The target is the Ner winged helix-turn-helix DNA-binding domain-containing protein from Alphaproteobacteria.

Target sequence: MHMGMNSQKTLPTEPHERAVWVLGQLRLRGESYASISRKAGKSRFAARQAMYQPSAELERALADALEMPVHQLFPERFDGKGRRIHQERGAAA

Starting binder sequence: ELKYYEIIVHIDEEEENYETIIEDLIDIYEELEEDGEGEFFEYDGEEVIFLVEMDDDDFLELLELIKLIEDDIEVEQLSEKEFKELIKEYENE

All structures and binding changes described here are computational predictions, not laboratory measurements.

## Design 1: p.Leu65Tyr

The starting binder is the first baseline. Its Leu65, in helix 2, packs against the target's Phe45, Arg48, Gln49 and Tyr52. Replacing it with tyrosine is predicted to impair binding, and the edit is dropped. The new ring hydrogen-bonds to Arg48 but loses Phe45, which suggests that a compact aliphatic side chain fits this patch better.

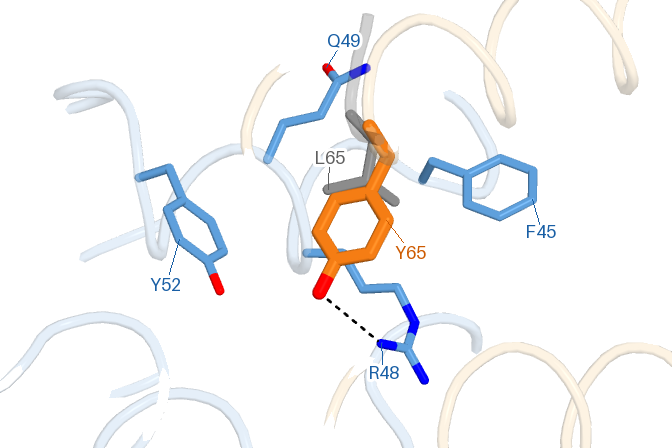
The p.Leu65Tyr edit, old side chain in gray and new in orange, with target Phe45, Arg48, Gln49 and Tyr52 in blue. Here and below, any dashes link polar atoms that lie close in one sampled model; the discussion ignores those that don't recur across predictions.

## Design 2: p.Asp58Glu

Binder Asp58, in helix 2, only grazes the target's Arg44 and Phe45. For the glutamate variant, the predicted affinity holds steady, so the baseline stays. The longer acid forms a salt bridge with Arg44, perhaps adding little because binder Asp35 and Glu37 already pair with that arginine.

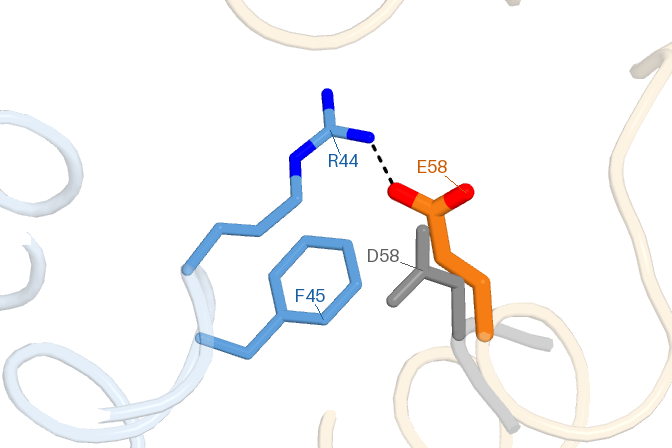
The p.Asp58Glu edit beside target Arg44 and Phe45.

## Design 3: p.Glu31Arg

In helix 1, binder Glu31 forms a salt bridge with target Arg48 and a hydrogen bond to the backbone of target Tyr33. With arginine in its place, the predicted interaction is severely undermined, and the edit is discarded. No reliable bound arrangement emerges. Reversing the charge presumably turns attraction to Arg48 into repulsion.

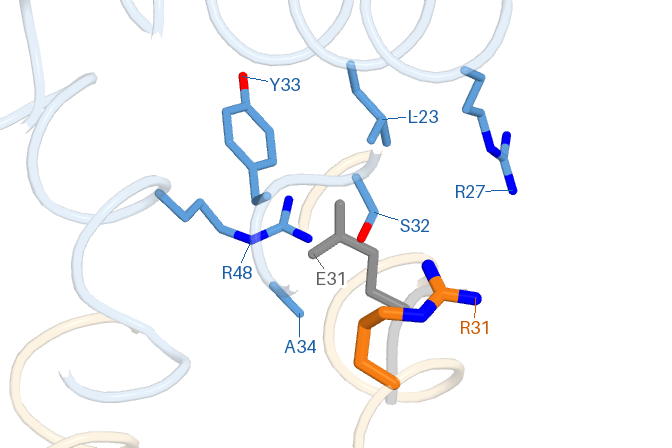
The p.Glu31Arg edit with target Arg27, Tyr33, Ala34 and Arg48.

## Design 4: p.Asp58Met

Binder Asp58, with its marginal contact to target Arg44 and Phe45, is changed to methionine. The model shows no net effect on binding, and aspartate stays. Methionine packs against both residues, but this site seems too peripheral for the extra contact to matter.

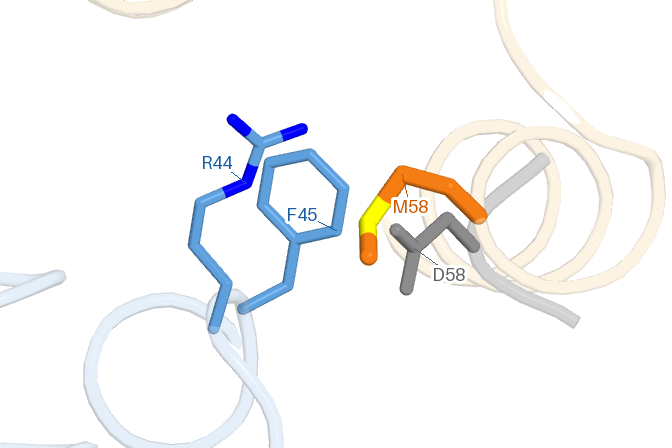
The p.Asp58Met edit beside target Arg44 and Phe45.

## Design 5: p.Glu61Leu

Binder Glu61, in helix 2, hydrogen-bonds to the target's Ser43 and Gln49 and packs on its Phe45. The leucine variant is expected to bind about as tightly as the baseline and is not adopted. It keeps the Phe45 contact without either hydrogen bond, so those bonds appear dispensable.

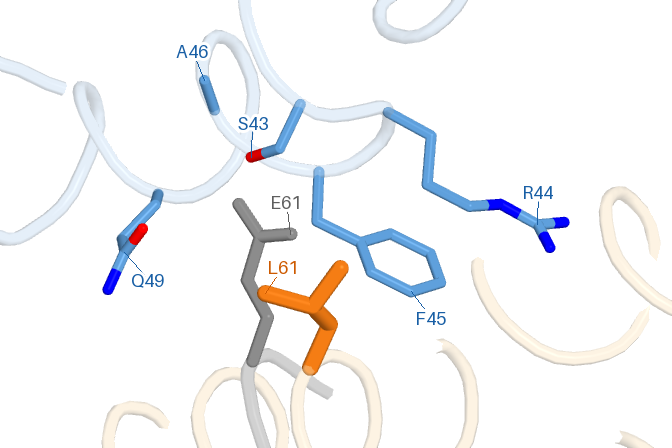
The p.Glu61Leu edit with target Ser43, Phe45 and Gln49.

## Design 6: p.Ile28Lys

Binder Ile28, in helix 1, rests against target Arg48. Following its replacement by lysine, the modelled complex is far less stable, and the edit is rejected. The binder cannot be placed with confidence. A likely cause is that a positive charge now replaces nonpolar packing right beside the arginine.

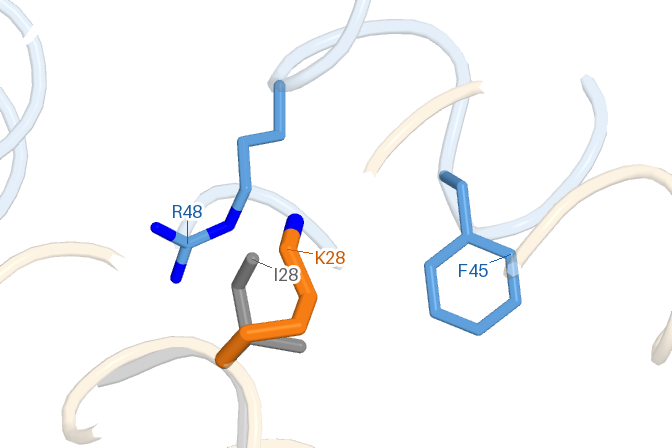
The p.Ile28Lys variant, laid onto the baseline's pose, with target Phe45 and Arg48.

## Design 7: p.Asp27Gln/p.Ile69Gln

Binder Asp27, in helix 1, packs on target Leu23, while binder Ile69, in helix 2, packs on target His16 and Tyr52. Changing both to glutamine is expected to impair binding, and neither edit is kept. Gln27 adds hydrogen bonds to the target's Arg48 and Val20 backbone, and Gln69 to His16 and Tyr52. These may not repay the loss of a charge and a hydrophobic side chain, though the two effects cannot be separated.

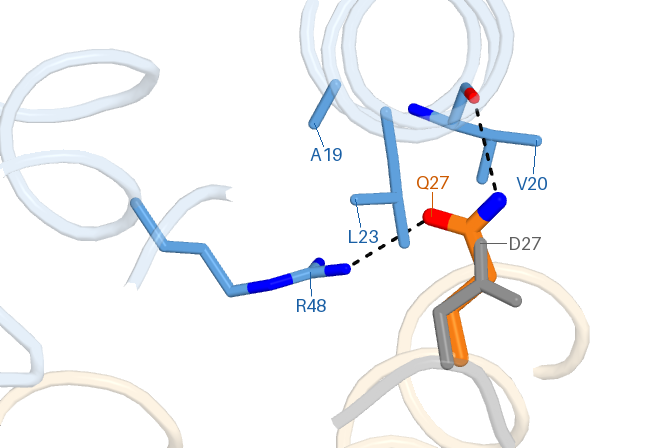
The p.Asp27Gln edit with target Val20, Leu23 and Arg48.

## Design 8: p.Glu31Asn

Binder Glu31, the partner of the target's Arg48 and Tyr33 backbone, becomes asparagine. For this variant the computed affinity declines, so glutamate stays. The shorter, neutral amide scarcely reaches Arg48 and makes neither bond. Together with the arginine result, this points to a need for a long, acidic side chain.

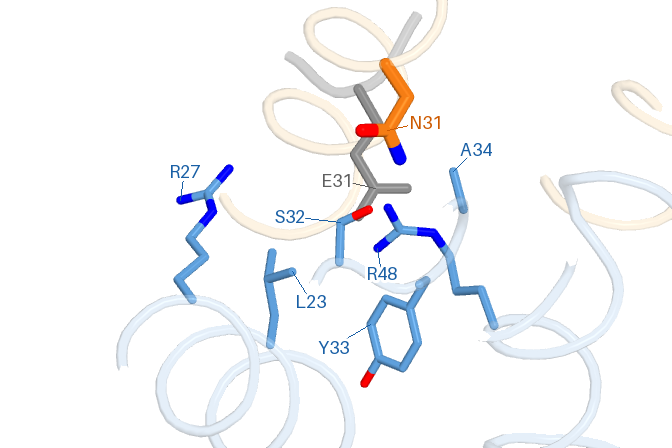
The p.Glu31Asn edit with target Tyr33, Ala34 and Arg48.

## Design 9: p.Thr20Tyr

Binder Thr20, in helix 1, packs against the target's His16 and Glu17. Due to its replacement by tyrosine, the predicted interaction is greatly reinforced, and this design becomes the baseline. Tyrosine keeps both contacts and adds a hydrogen bond to Glu17. Target His16 also gains hydrogen bonds from binder Asn17 and the backbone of binder Ile69, although some helix 2 packing is lost. The broad ring plausibly covers this part of the target helix better than threonine can.

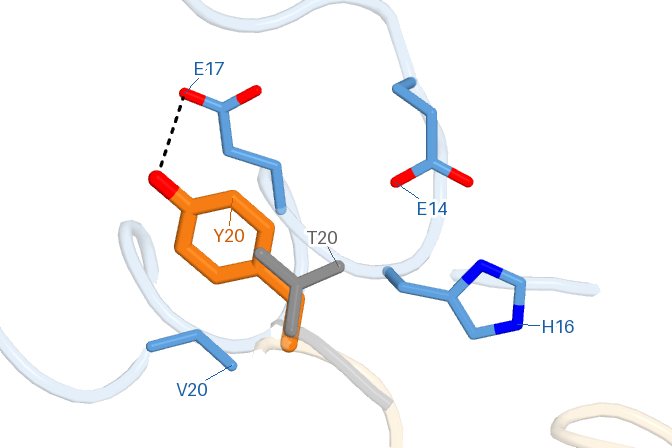
The p.Thr20Tyr edit with target Glu14, His16, Glu17 and Val20.

## Design 10: p.Glu37Asp/p.Leu65Lys

The binder is changed at Glu37, a loop residue salt-bridged to target Arg44, and at Leu65, now packed on target Phe45, Arg48 and Gln49. With aspartate and lysine at these sites, a large impairment of binding is predicted, and the pair is dropped. No dependable model of the complex results. Lysine beside Arg48 is the more suspect change chemically, but this design isolates neither edit.

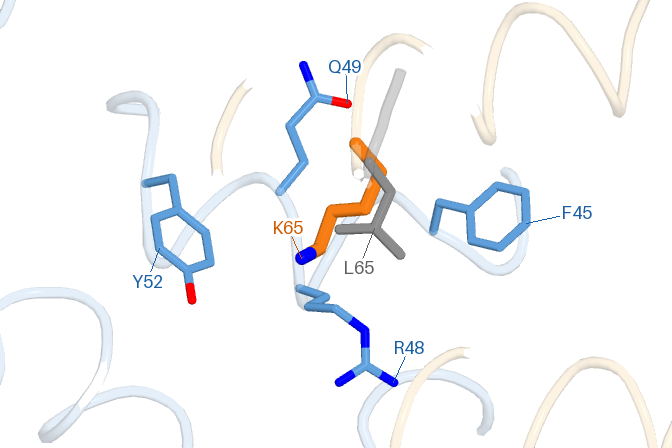
The p.Leu65Lys edit with target Phe45, Arg48, Gln49 and Tyr52.

## Design 11: p.Asp58Ala

In the current baseline, binder Asp58 forms a salt bridge with target Arg44. The complex with the alanine variant is predicted to be about as tight, so the baseline stands. Alanine makes hardly any contact, which supports the view that position 58 contributes little, whether acidic, hydrophobic or small.

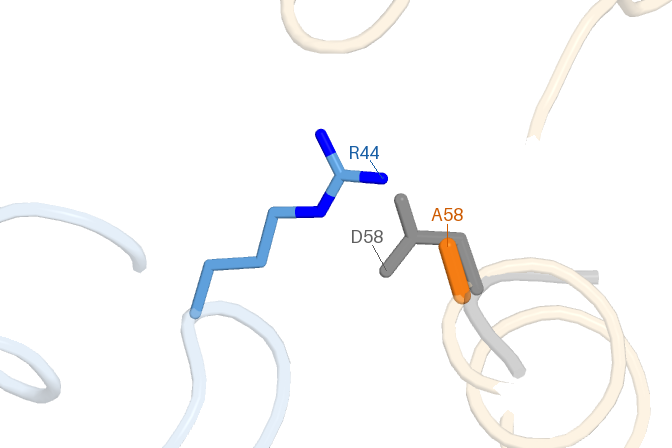
The p.Asp58Ala edit beside target Arg44.

## Design 12: p.Ile69Met

Binder Ile69 packs on target Tyr52, and its backbone hydrogen-bonds to target His16. Following the change to methionine, the computed complex is less stable, and isoleucine is retained. Both contacts persist, so they do not explain the decline. The stiffer, branched isoleucine may simply fit better.

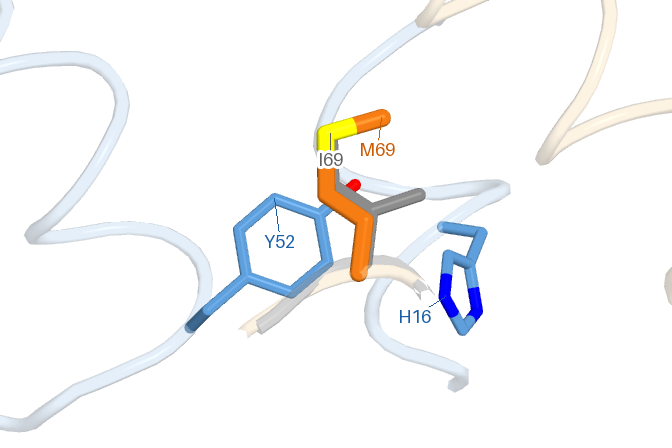
The p.Ile69Met edit with target His16 and Tyr52.

## Design 13: p.Asn17Tyr/p.Glu37Asp

Both positions lie in binder loops: Asn17 hydrogen-bonds to the target's Glu14 and His16, and Glu37 pairs with its Arg44. Introducing tyrosine and aspartate, respectively, is predicted to improve binding, and both enter the baseline. Tyr17 packs on Glu14 without the hydrogen bonds, and Asp37 preserves the salt bridge. The contacts give no clear reason for the gain, and neither edit can take sole credit. Asp37 is tolerated here, however, which makes Lys65 the likelier cause of the loss in design 10.

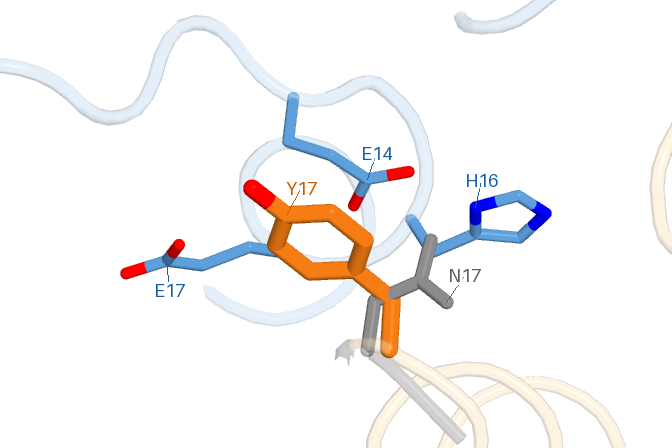
The p.Asn17Tyr edit with target Glu14, His16 and Glu17.

## Design 14: p.Glu23Phe

Binder Glu23, in helix 1, lies against target Val20. For the phenylalanine variant, the predicted affinity improves, and the edit joins the baseline. The ring packs on both Val20 and target Leu23, a nonpolar surface that likely suits it better than a carboxylate. Nearby, binder Asp27 gains a salt bridge with target Arg48, and binder Glu31 a hydrogen bond to the backbone of target Ala34.

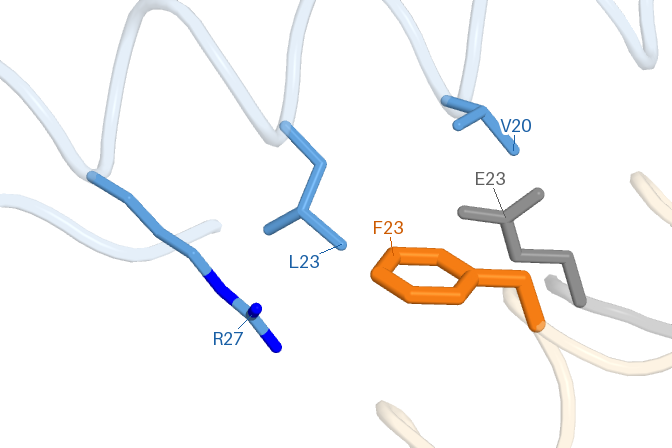
The p.Glu23Phe edit with target Val20, Leu23 and Arg27.

## Design 15: p.Asp27Asn

Binder Asp27 now packs on the target's Leu23 and Arg48 and forms salt bridges with its Arg27 and Arg48. With asparagine there, the modelled interaction is undermined, so aspartate remains. The amide hydrogen-bonds to Arg48, but both salt bridges disappear, as does the contact of binder Glu31 with target Ala34. Since the two side chains are similar in size, charge is probably what matters.

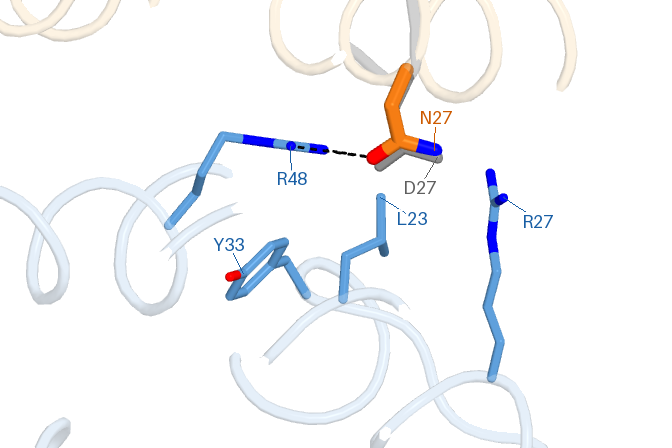
The p.Asp27Asn edit with target Leu23, Arg27 and Arg48.

## Design 16: p.Leu65Gln

Binder Leu65, packed against the target's Phe45, Arg48 and Gln49, is changed to glutamine. What follows in the prediction is a marked impairment of binding, and leucine stays. Glutamine still touches Phe45 and Arg48 and hydrogen-bonds to the Gln49 backbone, but binder Asp27 and Glu31 each lose a contact. As with tyrosine and lysine, a polar group seems a poor exchange for leucine's nonpolar fit.

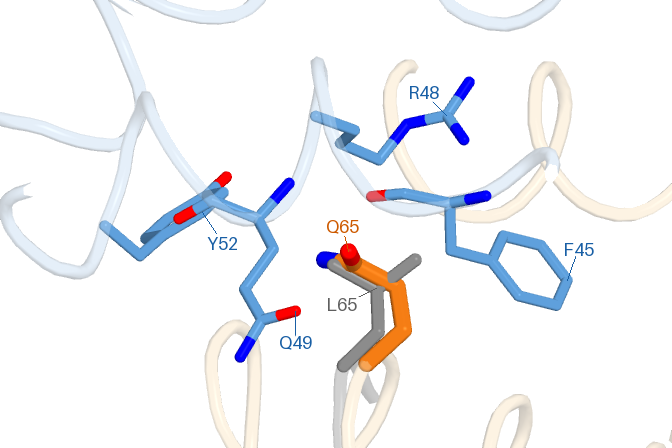
The p.Leu65Gln edit with target Phe45, Arg48, Gln49 and Tyr52.

## The resulting binder

The best design overall is design 14, which carries p.Asn17Tyr/p.Thr20Tyr/p.Glu23Phe/p.Glu37Asp. Its interface is modelled with confidence, and it is predicted to bind far better than the starting binder.

Final binder sequence: ELKYYEIIVHIDEEEEYYEYIIFDLIDIYEELEEDGDGEFFEYDGEEVIFLVEMDDDDFLELLELIKLIEDDIEVEQLSEKEFKELIKEYENE

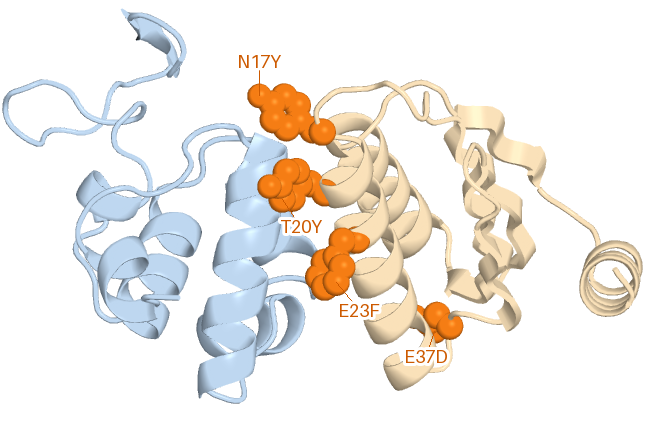
The whole final complex, with the target in pale blue, the binder in pale orange and the side chains that differ from the start as orange spheres.

## What the target wants

The predictions favor aromatic side chains along the target helix bearing His16, Glu17, Val20 and Leu23. Tyrosine at binder position 20 gives the largest gain, and phenylalanine at 23 adds to it. Tyrosine at 17 is supported only together with Asp37.

Facing the target's arginines, the predictions favor acids, above all binder Asp27 and Glu31 around Arg48. Binder Asp24, Glu30, Asp35 and Asp37 complete this charged network, though none is tested alone. Branched aliphatic residues are preferred at binder positions 28, 65 and 69, where they pack on the surface formed by target Phe45, Arg48, Gln49 and Tyr52. Position 58 tolerates varied side chains, and 61 accepts leucine.

The changes to avoid are positive charge near target Arg48, neutral amides at binder positions 27 and 31, polar or bulky replacements for Leu65, and methionine at 69. In these models, a new hydrogen bond seldom makes up for a lost salt bridge or well-fitted hydrophobic contact.